Q: The target is a crustacean homolog of transmembrane protein 256, with this sequence: MDAVEATKKFVGSYVQSAIGIFSSSSASTSNPVAKIEQELVLQAKSKADLAVNEMQKMARVGHPVLRLAGLSGAAAVILGAYGAHAFLKKEDVTNEFKQVFETANKYHFLHSIALLGVPLCRRPQLTGTLLILGTLIFSGTCYYYALTEERWIRKYTPYGGFLLIFGWLSMAL

The starting design is a 70-residue minibinder: DELSDEAERLLFSLMFAMMRKNGKAWKKVEKKAAKLRKKVEKNGGGSEEERAAVEAEINAMETPVAQAAM

Predicted starting complex, target first:
């Protein structure tokens, strides 16, 4: 939206300048005036081409991340439903593992939403990679720990957390 | 831009330092756990109760490290 509006203002400004110069030159045609008109048209086209290229870059980077965010968000809703209807109701599972599952699901969903903002970041590939890997490791290891009660996986969860912290900080830089 | 680049380098350094600290803490605990398991093996593998007691002691050593990291 903002990039499209900026492109329209930019192109419109140069088109108006070119129209004004062409209008003044129609009464007395000469090589110097024609040369100036040609240069202004080329400048306008060049700036329009740059704007289109920037819009295409944003679409290419943002499109895969948004699809991944949608898939991840859907998975988070499905796992949340599993928790609410089955896992969290189990009497043979202690509150420790129920809380770990809820934390995993919360972080999974929140950072799926955060991925929607990645195309607007200064470094969308960096921020996206950090948030994706951080979510996969943090929530993935937490889900695994909650569902299997295997203690060895706990040592990997902090690395996911560090990636998430840095991912959020990378939005500020 | 120079301030932003410097801030970025400092954050990367901090992140890697935190990762190294977590890795070192786990290596210490894993070394202690390996010594305890080796001690039980030298005693003929021990009873199930002895093995369970060793694993409970290992879990007690691991839990603070896991909680300190997050």
């Amino acid at each position: 939206m903002d990039a499209v509006e900026a492109t329209k203002k930019f192109v419109g400004s140069y088109v108006q300048s070119a129209i004004g110069i062409f209008s003044s030159s129609s009464a007395s045609t000469s090589n110097p005036v024609a040369k100036i008109e040609q240069e202004l048209v080329l400048q306008a086209k060049s700036k329009a081409d740059l704007a289109v290229n920037e819009m295409q870059k944003m679409a290419r980077v943002g499109h895969p991340v948004l699809r991944l965010a949608g898939l991840s968000g859907a998975a988070a809703v499905i796992l949340g439903a599993y928790g609410a209807h089955a896992f969290l109701k189990k009497e043979d599972v202690t509150n420790e593992f129920k809380q770990v599952f809820e934390t995993a699901n919360k972080y999974h969903f929140l950072h799926s939403i955060a991925l929607l903002g990645v195309p607007l970041c200064r470094r969308p590939q960096l921020t996206g990679t950090l948030l994706i890997l951080g979510t996969l490791i943090f929530s993935g290891t937490c889900y695994y720990y909650a569902l299997t009660e295997e203690r060895w996986i706990r040592k990997y969860t902090p690395y996911g957390g560090f990636l998430l912290i840095f991912g959020w900080l990378s939005m500020a830089l | 831009d120079e301030l932003s680049d410097e801030a970025e380098r400092l954050l990367f350094s901090l992140m890697f330092a935190m990762m190294r600290k977590n890795g070192k803490a786990w290596k210490k605990v894993e070394k202690k756990a390996a010594k305890l398991r080796k001690k039980v093996e030298k005693n003929g593998g021990g009873s199930e109760e002895e093995r369970a007691a060793v694993e409970a002691e290992i879990n007690a050593m691991e839990t603070p490290v896991a909680q300190a990291a997050m």

How does it sit on the target?

A: Every structure and outcome here comes from prediction, and none from a binding measurement. The binder's first helix lays Leu11, Phe12, Met15, Met18 and Met19 along a hydrophobic stretch of the target made of Tyr159, Phe162, Leu163, Phe166, Leu169 and Leu173. On either side, the binder's Glu8 and Glu30 form salt bridges with the target's Arg123 and Lys155. The second helix presents Glu55, Asn59 and Glu62 to the target's Arg151 and Arg154.

Q: The binder's Leu11 rests against the target's Phe166, Leu169 and Leu173. What does L11F do?

A: Expected affinity stays about the same, so the starting design is kept. The phenylalanine holds those contacts and also reaches the target's Leu130 and Ser170. There seems to be room for a ring, but little reward for it.

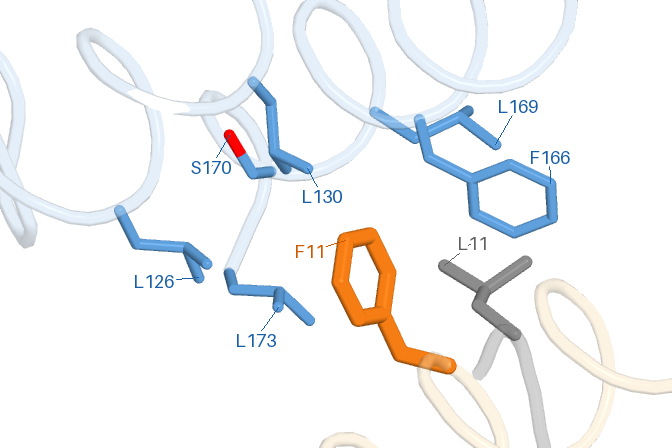
L11F near the target's Phe166, Leu169 and Leu173, with the old side chain gray, the new one orange and target residues blue. The close-ups each come from a single predicted structure, whose polar contacts are dashed; the description keeps to bonds found in a majority of the models.

Q: Ala69, in the binder's closing loop, lies against the target's Pro158. What about A69R?

A: It is expected to reduce affinity sharply, and the mutant cannot be placed reliably on the target. A long, charged side chain is probably hard to accommodate on this nonpolar spot.

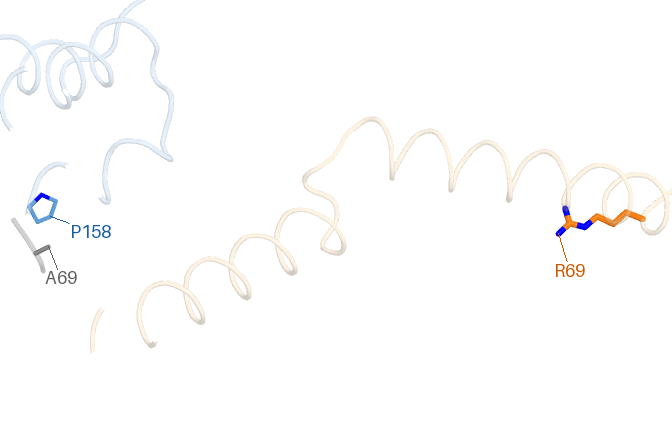
A69R laid onto the earlier design's pose, beside the target's Pro158.

Q: Next is R20K/N22Y/N59E. Arg20 has no lasting partner. Asn22 touches the target's Pro158 and Phe162 and hydrogen-bonds to Tyr159, while Asn59 hydrogen-bonds to Arg151 and Arg154.

A: Together these are expected to enhance affinity, making this the best design so far. Tyr22 lies across the target's Lys155, Pro158, Tyr159 and Phe162 and hydrogen-bonds to the Lys155 backbone. Glu59 forms a salt bridge with Arg151 but comes near the target's like-charged Glu96, and Lys20 stays unengaged. This mutant alone cannot show which edit helps.

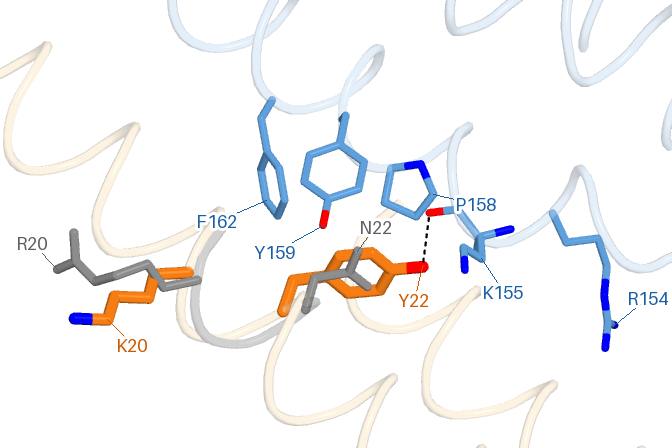
N22Y and R20K, with the target's Lys155, Pro158, Tyr159 and Phe162.

Q: Thr63, on the second helix, only grazes the target's Arg154. How does T63Y fare?

A: Predicted affinity is essentially unchanged, and the edit is left behind. The tyrosine merely brushes the target's Glu96 and Arg154, so its extra size apparently buys no useful packing.

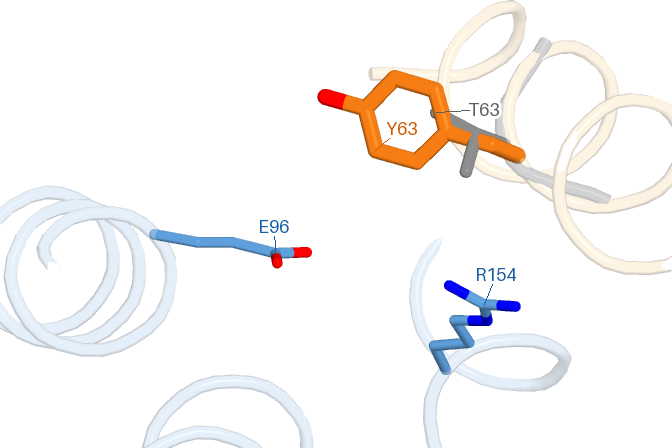
T63Y with the target's Glu96 and Arg154.

Q: And S4W/A7R/M15F? Ser4 hydrogen-bonds to the target's Arg123, Ala7 skims Leu173, and Met15 leans on Phe166.

A: A large drop in affinity is expected, and no dependable binding pose emerges. All three edits add bulk along the first helix, and one puts a charge near a target leucine. Crowding is plausible, though no single edit can be blamed.

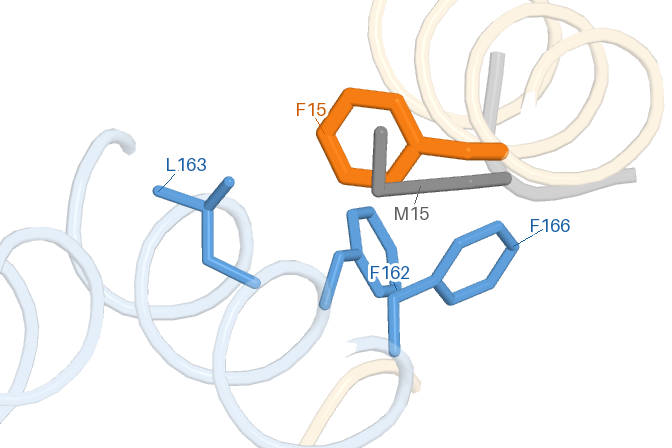
M15F with the target's Phe162, Leu163 and Phe166.

Q: What happens with A7S/M19F/Y22G? Ala7 is at the edge of the target's Leu173, Met19 contacts Tyr159, Phe162 and Leu163, and Tyr22 covers the patch around Pro158.

A: The combination is expected to reduce affinity and is dropped. Ser7 meets Leu173 and Phe19 keeps the methionine's partners, but Gly22 retains only a faint touch on Tyr159. The binder's Asp5 also loses a salt bridge to Arg123. Stripping the side chain from position 22 is a likely cause, since glycine both uncovers the patch and tends to destabilize helices.

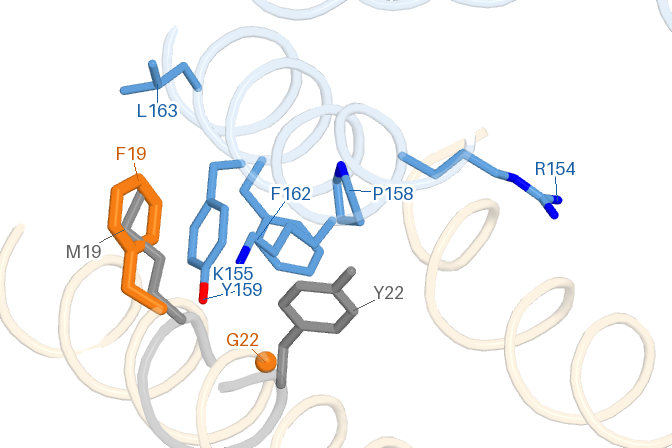
M19F and Y22G with the target's Pro158, Tyr159, Phe162 and Leu163.

Q: In S4A/E8M/M18V, Ser4 and Glu8 start out bonded to the target's Arg123, with Glu8 also against Leu126 and Leu173. Met18 sits on Phe162 and Phe166. What is the result?

A: Expected affinity falls steeply, and the prediction finds no convincing placement. Two polar partners of Arg123 go at once, and valine has less reach than methionine toward the aromatic rings. Either loss could matter.

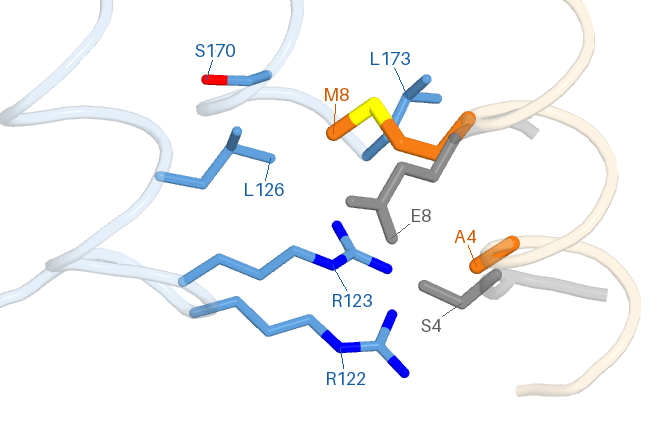
E8M and S4A with the target's Arg123, Leu126 and Leu173.

Q: Back at Leu11, among the target's Phe166, Leu169 and Leu173, what does L11D do?

A: This edit is expected to reduce affinity greatly, leaving the pose uncertain. Burying a carboxylate among hydrophobic side chains costs it its water with nothing in return, which is the likely reason.

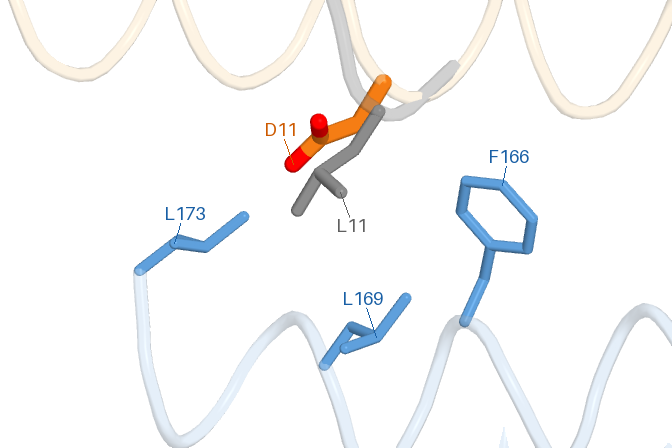
L11D with the target's Phe166, Leu169 and Leu173.

Q: How about S4A/Y22W/M70P? Ser4 bonds to the target's Arg123, Tyr22 spans Lys155 to Phe162, and the terminal Met70 just reaches Thr157.

A: Affinity is expected to go down, so the best design so far stands. Ala4 cannot make the hydrogen bond. Trp22 keeps the bond to the Lys155 backbone but no longer packs against that residue, while Pro70 settles on Gly161, Phe162 and Ile165. The losses may outweigh the gain, though the edits cannot be separated.

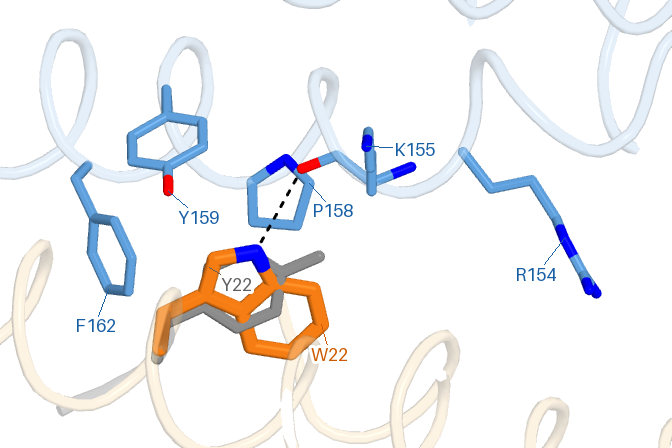
Y22W with the target's Lys155, Pro158, Tyr159 and Phe162.

Q: What about Y22E alone, replacing the ring that lies on the target's Lys155, Pro158, Tyr159 and Phe162?

A: It is expected to enhance affinity and becomes the best design so far. Glu22 gives up Lys155 but still lies against the other three. Elsewhere, the backbone of the binder's Gly23 gains a hydrogen bond to Tyr159, Ala66 meets Arg154, and Ala69 meets Gly161. A slimmer side chain may let the binder settle closer. Its charge may also suit this basic region, although no salt bridge appears.

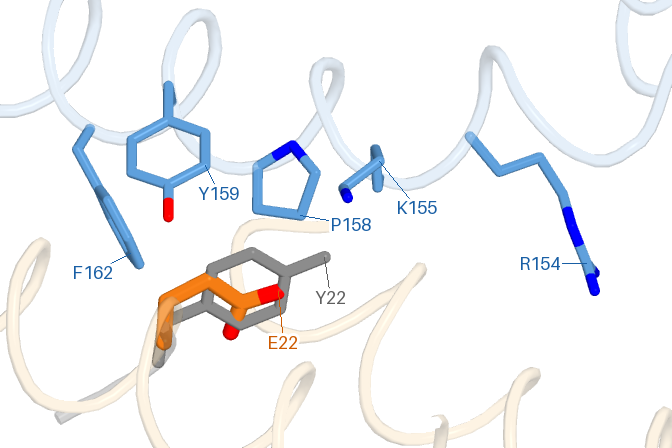
Y22E with the target's Lys155, Pro158, Tyr159 and Phe162.

Q: L11I swaps the leucine touching the target's Phe166, Leu169 and Leu173 for its isomer. What follows?

A: A large reduction in affinity is expected. Ile11 keeps Phe166 and Leu173 but misses Leu169, and the binder's Ser4 loses its bond to Arg123. Leucine and phenylalanine both reach Leu169 and both branch farther from the backbone than isoleucine, so shape seems to matter along with hydrophobicity.

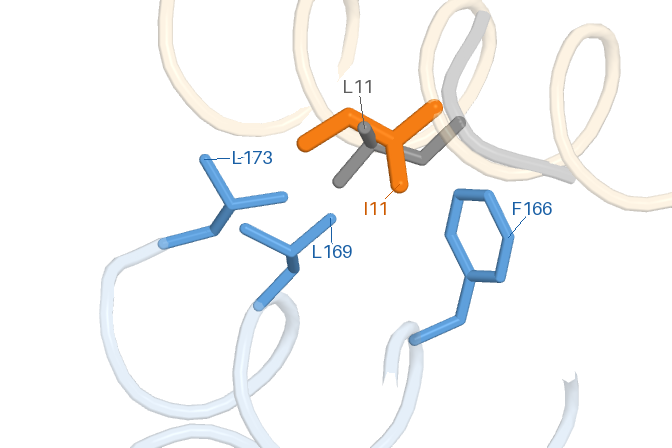
L11I with the target's Phe166, Leu169 and Leu173.

Q: Gly23 hydrogen-bonds to the target's Tyr159 through its backbone. What does G23T change?

A: Expected affinity hardly moves, and glycine stays. Threonine preserves the backbone bond and adds one from its side chain. The addition may do little more than replace a bond to water.

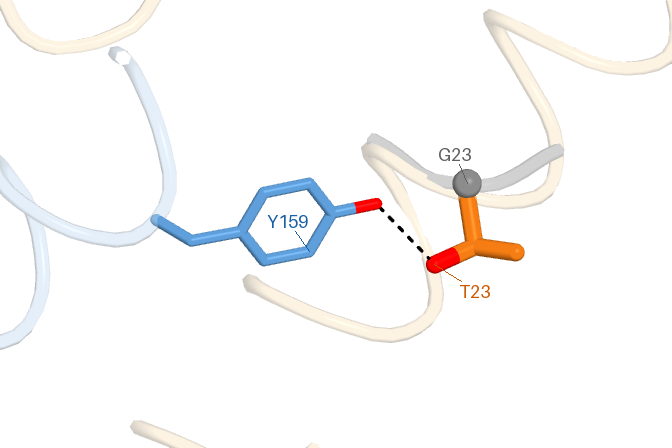
G23T with the target's Tyr159.

Q: E59N restores the starting residue. Glu59 has a salt bridge with the target's Arg151 and sits near Glu96. How does that go?

A: The reversal is expected to enhance affinity, and it is carried forward as the best design so far. Asn59 still lies against Arg151 and hydrogen-bonds to Arg154, with no charge to repel Glu96. That trade appears to be worth more than the salt bridge. It also suggests that the earlier triple mutant owed its gain to its other edits.

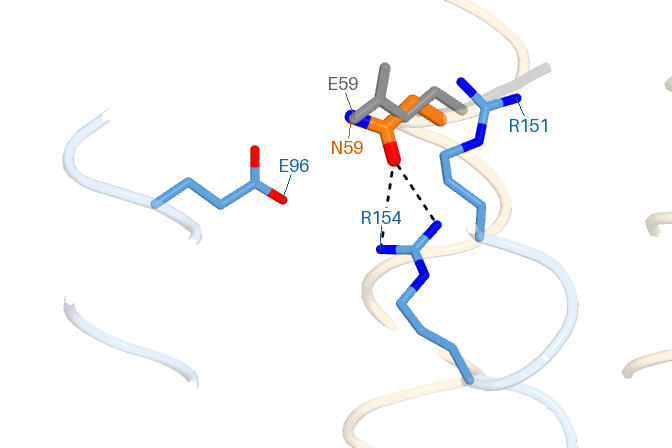
E59N with the target's Glu96, Arg151 and Arg154.

Q: What about G23L, at the glycine whose backbone bonds to the target's Tyr159?

A: This one is expected to reduce affinity. The hydrogen bond disappears, and leucine makes only glancing contact with the tyrosine. Glycine and threonine both allow that bond, so the larger side chain probably keeps the partners apart.

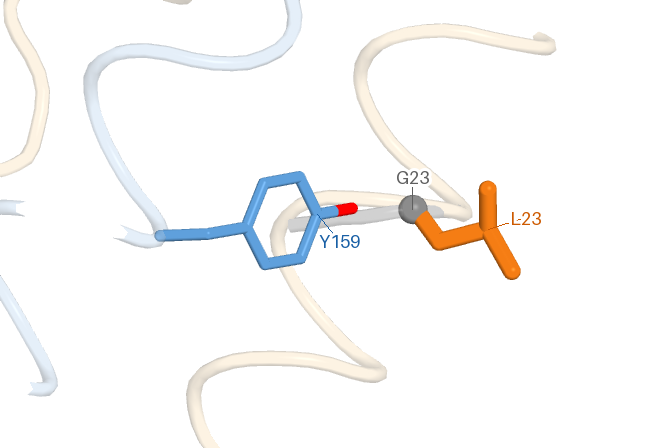
G23L with the target's Tyr159.

Q: Consider F12L/M18F/A34K. Phe12 now touches the target's Leu126, Met18 touches Phe162 and Phe166, and Ala34 has no regular contact.

A: Affinity is expected to fall a long way. Leu12 and Phe18 keep the same partners, and Lys34 finds none. On the second helix, however, Glu55 loses its salt bridge to Arg151, and Asn59 lets go of both Arg151 and Arg154. The edits may shift the whole binder, but which is responsible is unclear.

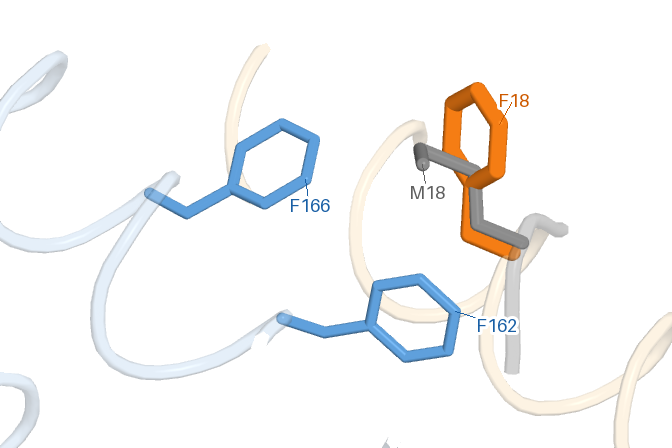
M18F with the target's Phe162 and Phe166.

Q: And L14T/A17K/M19F? Leu14 rests on the target's Phe166, Ala17 is unengaged, and Met19 meets Tyr159, Phe162 and Leu163.

A: No real change in affinity is expected, so none of these is kept. Thr14 and Phe19 hold the same contacts as their predecessors, and Lys17 makes no steady one. These positions seem tolerant, which hints that M19F was not the main problem when it accompanied Y22G.

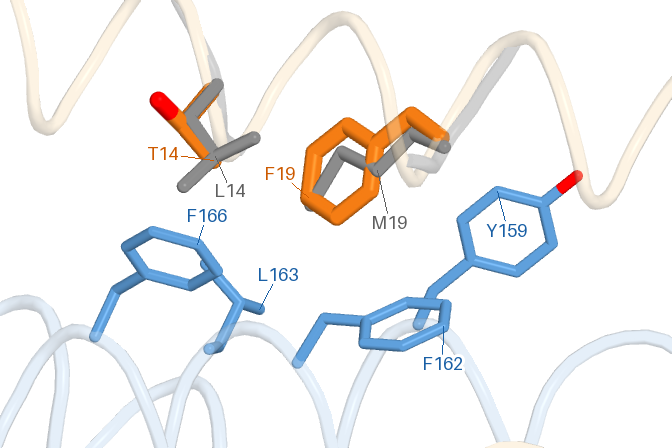
M19F and L14T with the target's Tyr159, Phe162, Leu163 and Phe166.

Q: How does A7L/E55W/A69W do? Ala7 grazes the target's Leu173, Glu55 pairs with Arg151, and Ala69 nestles against Pro158, Gly161 and Phe162.

A: It is expected to reduce affinity severely. Leu7 gains nothing, and Trp55 gives up the salt bridge without finding a partner. Trp69 extends to the target's Ile165, but the binder's Asn59 and Thr63 lose their hydrogen bonds to Arg154. Lost polar contacts and bulk at position 69 could both contribute.

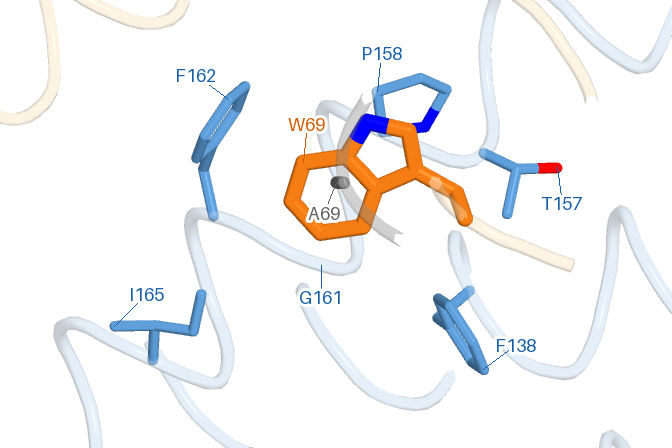
A69W, with the old binder laid onto the new pose, near the target's Pro158, Gly161, Phe162 and Ile165.

Q: Glu57, on the second helix, has no consistent contact with the target. What does E57K do?

A: Predicted affinity is much as before, and the edit is not adopted. Lys57 also stays clear of the target, which probably explains why reversing the charge matters so little. A distant salt bridge appears between the binder's Asp1 and the target's Arg122, with no evident benefit.

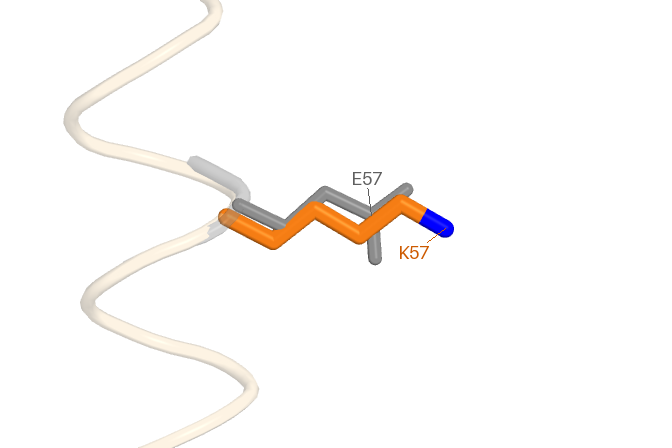
E57K, with no target residue close enough to be drawn.

Q: Which design is best overall?

A: The one reached with E59N, which is predicted to bind far better than the start: DELSDEAERLLFSLMFAMMKKEGKAWKKVEKKAAKLRKKVEKNGGGSEEERAAVEAEINAMETPVAQAAM

It differs from the starting design only by R20K and N22E. Lys20 has no steady target contact, so Glu22 is the likelier source of the gain, though R20K never appears alone.

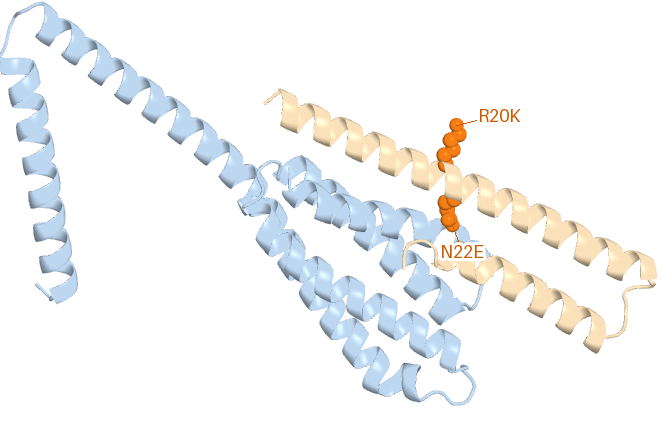
The whole final complex, with the target pale blue, the binder pale orange and the side chains that differ from the start as orange spheres.

Q: What does this target want from a binder?

A: The predictions favor a helix with a hydrophobic face, here positions 11, 12, 14, 15, 18 and 19, along the target's Phe162, Phe166 and their neighbors. Position 11 needs leucine or phenylalanine, while 14 and 19 appear more forgiving. At the edge of that face, glutamate is preferred to tyrosine at 22, and glycine or threonine at 23 preserves the backbone bond to Tyr159.

Around this core, they favor acidic and polar partners for the target's basic residues: Ser4, Asp5 and Glu8 for Arg123, Glu30 for Lys155, and Glu55, Asn59, Glu62 and Thr63 for Arg151 and Arg154. Position 59 does better with neutral asparagine than with glutamate, probably because the target's Glu96 is close. Alanine suits position 69, against Pro158.

The things to avoid are aspartate or isoleucine at 11, leucine at 23, large side chains at 69, and combinations that cost the binder its bonds to the arginines.